The starting design was a 67-residue minibinder with two helices lying against its target, a thermonuclease family protein from Myxococcota. All structures and binding effects described here were computed, and none was measured.

Target sequence: MVRNSVSATAGIQAVVLGALAACGGPEATCGPTTATVVRVVDGDTIDLDSGERIRYLLVDTPESVNGATDCYGENAKQLNSDLVLGREVTITYDDAGCTDRFDRLLGYVSVGGVEVNRTLVERGYACVLYIPPAGETRRAEFENLEATARAAGRGMWSACPVVTCD

Starting binder sequence: QPGEFTQEDLDRLFDRFDERRGQALAAMAERPQTPESYEEFQQQMEEIHKELSRELRQLRDRYPAAQ

Co-folded model of the target and the binder:
Amino acid sequence: MVRNSVSATAGIQAVVLGALAACGGPEATCGPTTATVVRVVDGDTIDLDSGERIRYLLVDTPESVNGATDCYGENAKQLNSDLVLGREVTITYDDAGCTDRFDRLLGYVSVGGVEVNRTLVERGYACVLYIPPAGETRRAEFENLEATARAAGRGMWSACPVVTCD
Amino acid sequence: QPGEFTQEDLDRLFDRFDERRGQALAAMAERPQTPESYEEFQQQMEEIHKELSRELRQLRDRYPAAQ
Repeated sequence: MVRNSVSATAGIQAVVLGALAACGGPEATCGPTTATVVRVVDGDTIDLDSGERIRYLLVDTPESVNGATDCYGENAKQLNSDLVLGREVTITYDDAGCTDRFDRLLGYVSVGGVEVNRTLVERGYACVLYIPPAGETRRAEFENLEATARAAGRGMWSACPVVTCD
Repeated sequence: QPGEFTQEDLDRLFDRFDERRGQALAAMAERPQTPESYEEFQQQMEEIHKELSRELRQLRDRYPAAQ
């Protein structure tokens, strides 16, 4: 019984090894594809009821937390809150990267037929922020939305003497 | 009973808000540029944003996800 844990060890370890060798798993998505928003952190960051924090891809809103409040930062946070707080959202991920260096999930977030990422940039509540590799496939689309919002003087582009996320 | 909150609904709301904001900016440009007129303008802009926030929540709440 002694050394025979050897043969049992070999069999057990082989079974354990075989069963546990499935590295990489079949996980096809970065996180939940639907969830309820339980907290709005700022204009480009939300907390889900499933426990994850989402940072909006391609979006940088003016600062509204950590003792600093930039022009339009509270407006961006309020818009985000008005759209998503307490609501079920759908989340689409970029296959190039799931998280940023702060372990936040990177995603495109929609409520009903409205994409929040697009709305924030298109209406002048956010700048485009591209940190490769995630967001590459939609970068040009968002840069065009920003250019249109800027040319039309939407939101912060006419209301703020200095745009800080620029 | 509407089915889903749409981008078109949002665009119509924002287009109306953007027009009001633009009118307030144009009106401010015609006023003396004093601390008092600037403070009044900022209060006007705050009220416009409060109305946008309320109308946006009302628009959103007309759809089934409002529970």

Binder residue Phe5, in the N-terminal loop, rested against target Leu83, Val111 and Val114 and formed a backbone hydrogen bond with Gly113. On the binder's first helix, Leu10 met target Val114 and Thr119, Phe14 met Leu79, Arg123 and Tyr125, and Asp11, Asp15 and Asp18 paired with Arg123. On its second helix, His49 hydrogen-bonded to target Tyr72, while Ser53, Leu56, Arg57, Arg60 and Asp61 ran along the surface formed by Asp82, Leu83 and Arg87.

Each variant was made from the parent sequence, the best design up to that point, and was compared with it. Its replacements were carried forward only if it improved on the parent. Throughout, residues numbered up to 67 are the binder's, and higher numbers are the target's.

The first variant combined E4V, F17Y and R60K, and its predicted affinity was much lower. Val4 lacked the hydrogen bond from Glu4 to the backbone of target Gly113, and neighboring Phe5 lost its hold on Gly113 and Val111. Lys60 stayed near the similarly charged Arg87 without the hydrogen bonds of Arg60, and Tyr17 made no lasting contact. Loosening of the N-terminal loop may have contributed, although the replacements could not be judged separately.

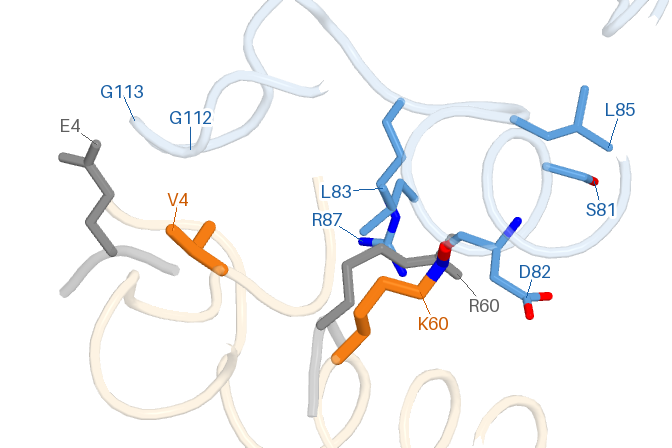
R60K and E4V are shown with target Asp82, Arg87, Gly112 and Gly113, with old side chains in gray, new ones in orange and target residues in blue. Only one of the repeated predictions is pictured each time, with dashes for its possible hydrogen bonds; the text goes by what most predictions agree on, which may be fewer bonds.

With T6H, F14Y and H49E, the modelled interaction got weaker. Tyr14 kept target Arg123 and Tyr125 but lost Leu79, perhaps because a hydroxyl suited that nonpolar neighbor poorly. Glu49 preserved the hydrogen bond to Tyr72 without the packing that the histidine ring had supplied. His6, like Thr6, was peripheral.

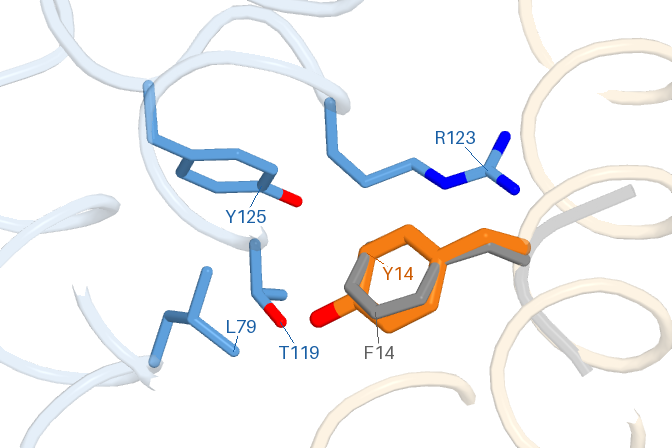
F14Y is shown with target Leu79, Thr119, Arg123 and Tyr125.

The combination of F5V, Q7I and L25Q was computed to be unfavorable. Val5 lost all the contacts of Phe5, probably because it was too short to span the hydrophobic patch of target Leu83, Val111 and Val114. Ile7 only grazed the surface, as Gln7 had. Gln25 gained hydrogen bonds to Ser158, but these evidently did not offset the losses.

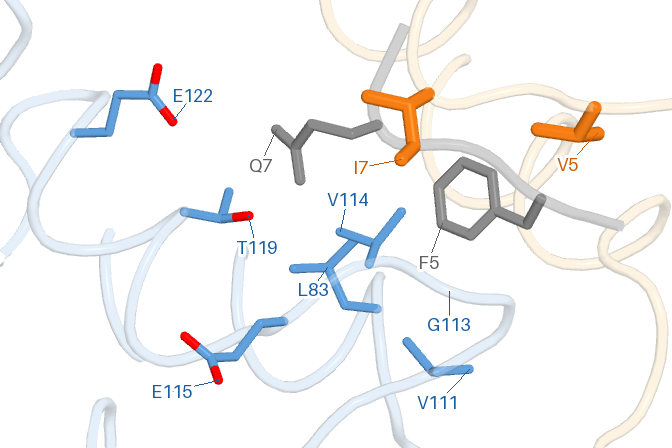
F5V and Q7I are shown with target Leu83, Val111, Gly113 and Val114.

Introducing D11S, D18E and H49F gave a higher predicted affinity. Phe49 gave up the histidine's contacts with target Tyr72 and settled against Asn75, Gln78 and Tyr125, where its broad nonpolar face was a plausible source of the gain. Ser11 shed both a salt bridge to Arg123 and a close approach to the like charge of Glu122, while Glu18 left Arg123 to lie against Arg154. This variant became the parent sequence.

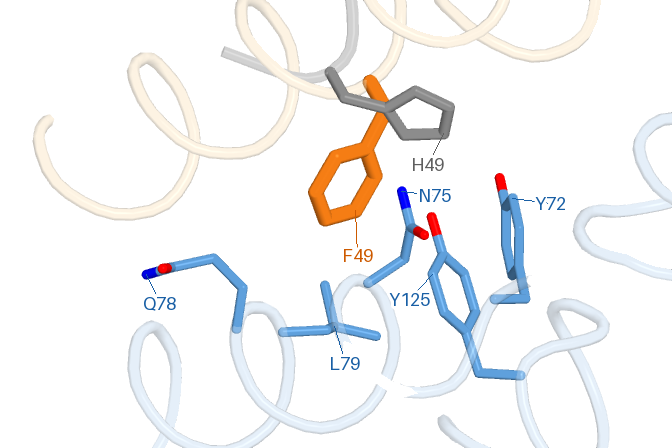
H49F is shown with target Tyr72, Asn75, Gln78 and Tyr125.

E46G, L52I and R60P together made the modelled interaction far weaker. Gly46 lost a hydrogen bond to target Asn75, Ile52 lost a faint contact with Tyr125, and Pro60 touched Arg87 without any of the arginine's hydrogen bonds. Glycine and proline both tend to destabilize helices, so a disturbed second helix may have mattered more than any single contact. Consistent with this, binder Leu56 also lost Leu83.

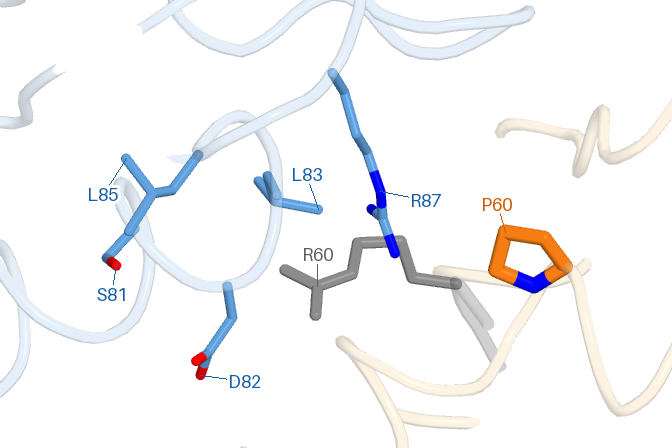
R60P is shown with target Ser81, Asp82, Leu83 and Arg87.

A variant carrying E18R, F49L and L56R had a much lower predicted affinity. It could not be placed reliably on the target, so only the parent's contacts offered clues. Leu56 had nestled against target Leu79, Asp82 and Leu83, a partly hydrophobic site where a long charged side chain would probably fit badly. Arg18 would have brought positive charge toward Arg154, and Leu49 removed the aromatic ring.

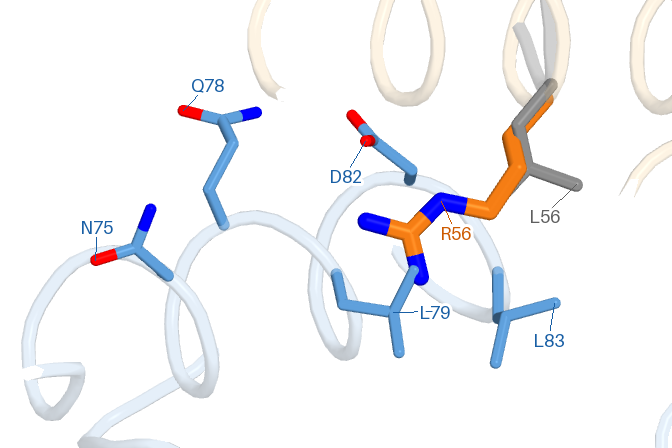
L56R is shown with target Leu79, Asp82 and Leu83, with the variant superimposed on the parent's pose.

Predicted affinity was lower with F49Y, L52W and S53Y. Tyr49 hydrogen-bonded to target Tyr72 but lost the packing against Asn75, Gln78 and Tyr125. Tyr53 traded the serine's hydrogen bond to Asp82 for contact with Gln78, and Trp52 merely brushed Leu79 and Tyr125. Contacts from the first helix were lost too, suggesting that the added bulk hindered close seating.

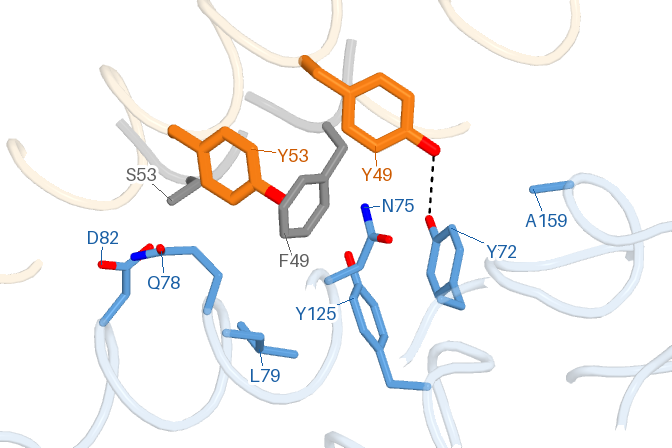
F49Y and S53Y are shown with target Tyr72, Asn75, Gln78, Asp82 and Tyr125.

E18D, R21D and R60A left the predicted affinity essentially unchanged, and the parent sequence was retained. Asp21 lost the hydrogen bonds of Arg21 to target Gly155 and Ser158, and Ala60 only skimmed Asp82 and Arg87. Asp18, however, formed salt bridges with Arg123 and Arg154. Either gains balanced losses, or the two binder arginines contributed less than their contacts suggested.

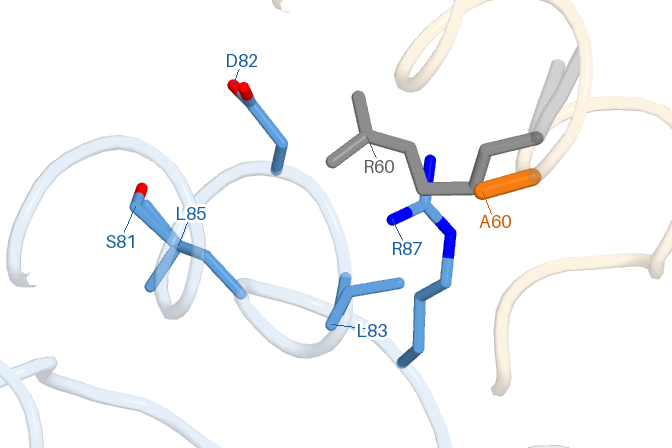
R60A is shown with target Ser81, Asp82 and Arg87.

When R60A was instead combined with M45L and E46Q, the modelled interaction got stronger. Leu45 lay against target Ala159, whereas Met45 had only grazed Ser158, and Gln46 gave up the hydrogen bond to Asn75. Ala60 kept a backbone hydrogen bond to Arg87 while removing the positive charge beside it. Better packing and reduced repulsion may both have helped, but neither was isolated. This variant became the new parent sequence.

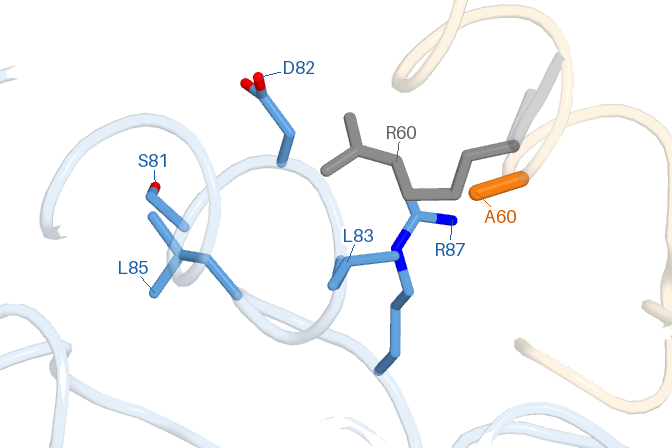
R60A is shown with target Asp82, Leu83 and Arg87.

The set F5Y, F49A and A66G was computed to be strongly unfavorable. Tyr5 retained target Val114 but lost Leu83, Val111 and the backbone bond to Gly113. Ala49 offered only a methyl group near Asn75, where the phenylalanine had also covered Gln78 and Tyr125. Because position 66 had hardly been engaged, the two aromatic sites were the likelier causes.

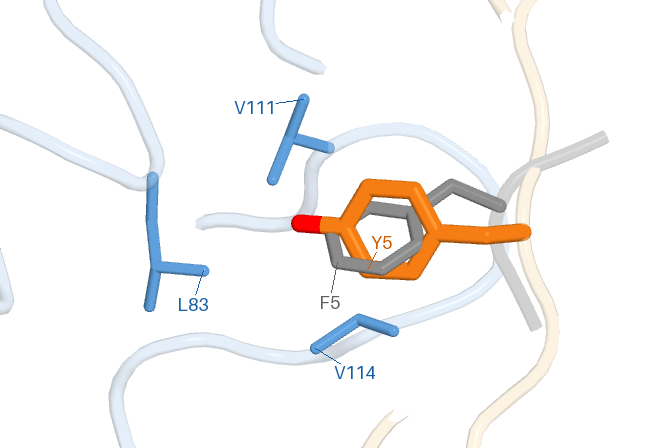
F5Y is shown with target Leu83, Val111 and Val114.

With E4F, F14E and A66W, predicted affinity was far lower, and no dependable binding arrangement emerged. Glu4 and Ala66 had been marginal in the parent, but Phe14 had sat against target Leu79, Thr119 and Arg123. Replacing that ring with a carboxylate, in the vicinity of Glu122, was the most plausible cause.

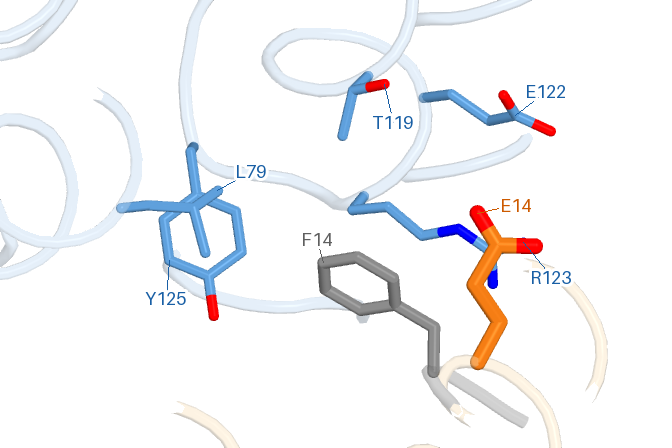
F14E is shown with target Leu79, Thr119, Glu122 and Arg123, with the variant superimposed on the parent's pose.

The modelled interaction became much weaker with F5W, L10K and A66E. Trp5 still reached target Leu83 and Val114 and hydrogen-bonded to the backbone of Val111, but lost the bond to Gly113. Lys10 kept Val114, hydrogen-bonded to Thr119 and paired with Glu122, while Glu66 approached the like charge of Glu88. The new polar contacts may not have repaid the cost of placing a charge where leucine had been.

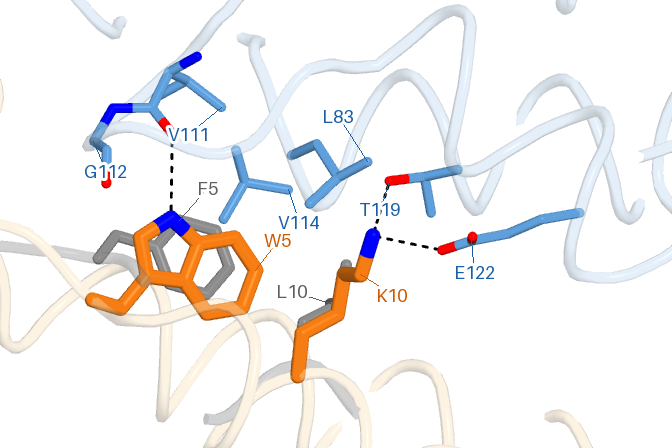
F5W and L10K are shown with target Leu83, Val111, Val114, Thr119 and Glu122.

Combining F5W with L10V and R21D produced no appreciable change in predicted affinity, so the parent sequence stood. Here Trp5 kept all the contacts of Phe5 and added the hydrogen bond to target Val111. Val10 held Val114 but not Thr119, Asp21 again disengaged, and binder Gln7 gained contacts from Gly113 to Glu115. Tryptophan could thus be accommodated, which pointed to Lys10 or Glu66 as the liability in the preceding variant.

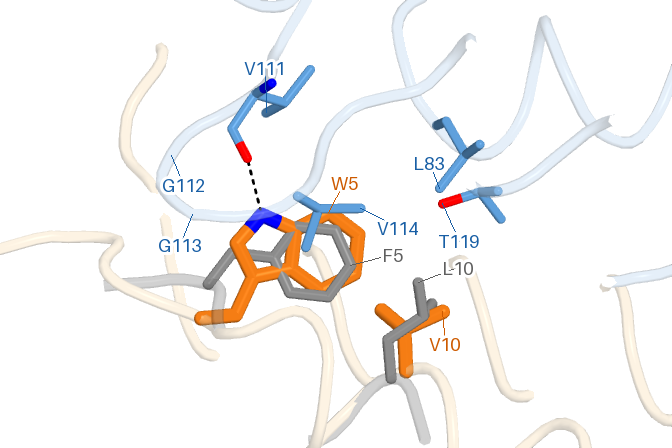
F5W and L10V are shown with target Leu83, Val111, Gly113, Val114 and Thr119.

L10M, E18V and L52N were computed to be highly unfavorable together. The variant's position on the target was uncertain, and the old contacts did not explain so large an effect. Met10 remained nonpolar, and Leu52 had scarcely reached target Tyr125. Valine and asparagine favor helices less than the residues they replaced, so the binder's own fold may have suffered.

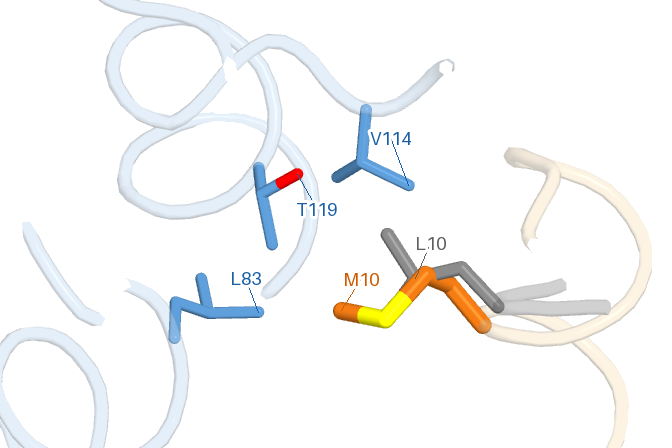
L10M is shown with target Leu83, Val114 and Thr119.

S11D, L56D and D61I gave a much lower predicted affinity. The binder shifted on the target, and Asp56 made none of the leucine's contacts with Leu79, Asp82 and Leu83. A carboxylate there would have faced both nonpolar surface and a like charge, which probably drove the displacement. Asp11 regained its salt bridge to Arg123, but Ile61 lost the one to Arg87, and Leu10 came away from Val114 and Thr119.

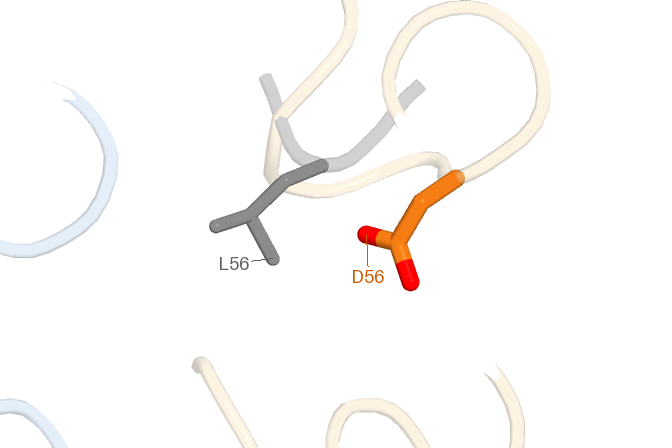
L56D is shown with the old binder superimposed on the new pose, and no target residue is near enough to be drawn.

With S11D, E18S and E47A, the modelled interaction was about as strong as before, and the parent sequence was kept. Asp11 recovered both its attraction to target Arg123 and its proximity to Glu122, effects that may have cancelled. Ser18 lost contact with Arg154, and position 47 was unengaged before and after.

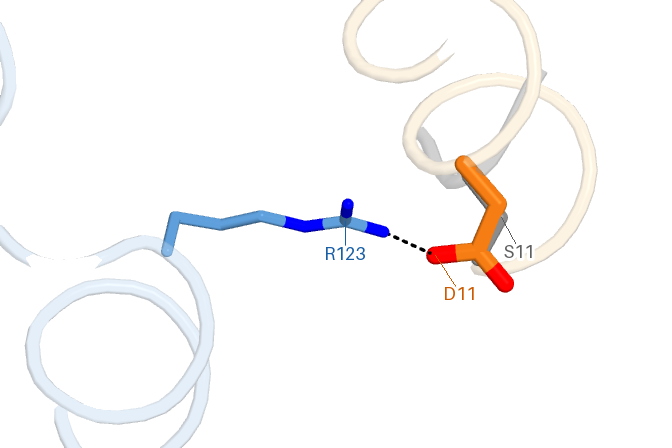
S11D is shown with target Arg123.

Predicted affinity was sharply lower with E18K, S53D and Q67M. No reliable complex was obtained, but the parent suggested charge repulsion at two sites. Ser53 had hydrogen-bonded to target Asp82, which an aspartate would repel, and Lys18 would have faced Arg154. Gln67 had been only at the fringe of the interface.

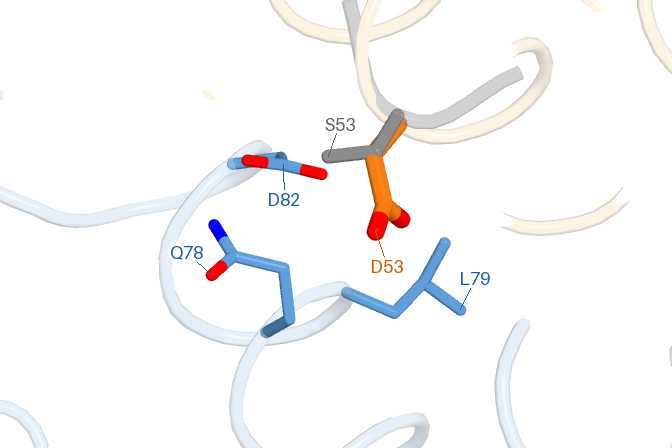
S53D is shown with target Gln78, Leu79 and Asp82, with the variant superimposed on the parent's pose.

The best design overall carried D11S, D18E and H49F together with M45L, E46Q and R60A. Its predicted affinity was higher than that of the starting design, and its interface was modelled with confidence.

Final binder sequence: QPGEFTQEDLSRLFDRFEERRGQALAAMAERPQTPESYEEFQQQLQEIFKELSRELRQLADRYPAAQ

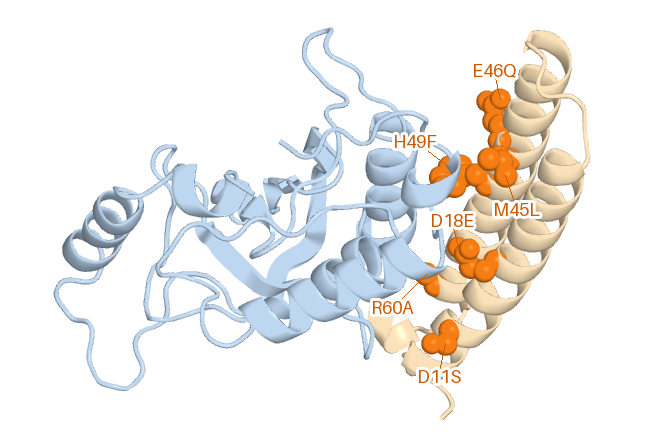
The whole final complex is shown with the target in pale blue, the binder in pale orange and the side chains that differ from the start as orange spheres.

Although every variant carried several replacements, the predictions taken together favored a hydrophobic center with matched charges around it. They favored phenylalanine or tryptophan at binder position 5, against target Leu83, Val111 and Val114, and leucine or valine at 10, against Val114. Phenylalanine was preferred at 14, against Leu79 and Arg123, and at 49, against Asn75, Gln78 and Tyr125. Leucine was preferred at 56, against Leu79 and Leu83.

Around this center, the best model had a small hydrogen-bonding serine at 53 and Arg57 facing target Asp82, with Asp15 and Asp61 facing Arg123 and Arg87. Leu45 beside Ala159 and alanine at 60 accompanied a predicted gain. Positions 11 and 21 appeared more forgiving, and position 18 accepted glutamate, aspartate or serine. The predictions argued against shrinking the aromatic anchors or exchanging them for tyrosine, and against charges at 10, 14 or 56. They also disfavored positive charge at 18, negative charge at 53, and glycine or proline within the second helix.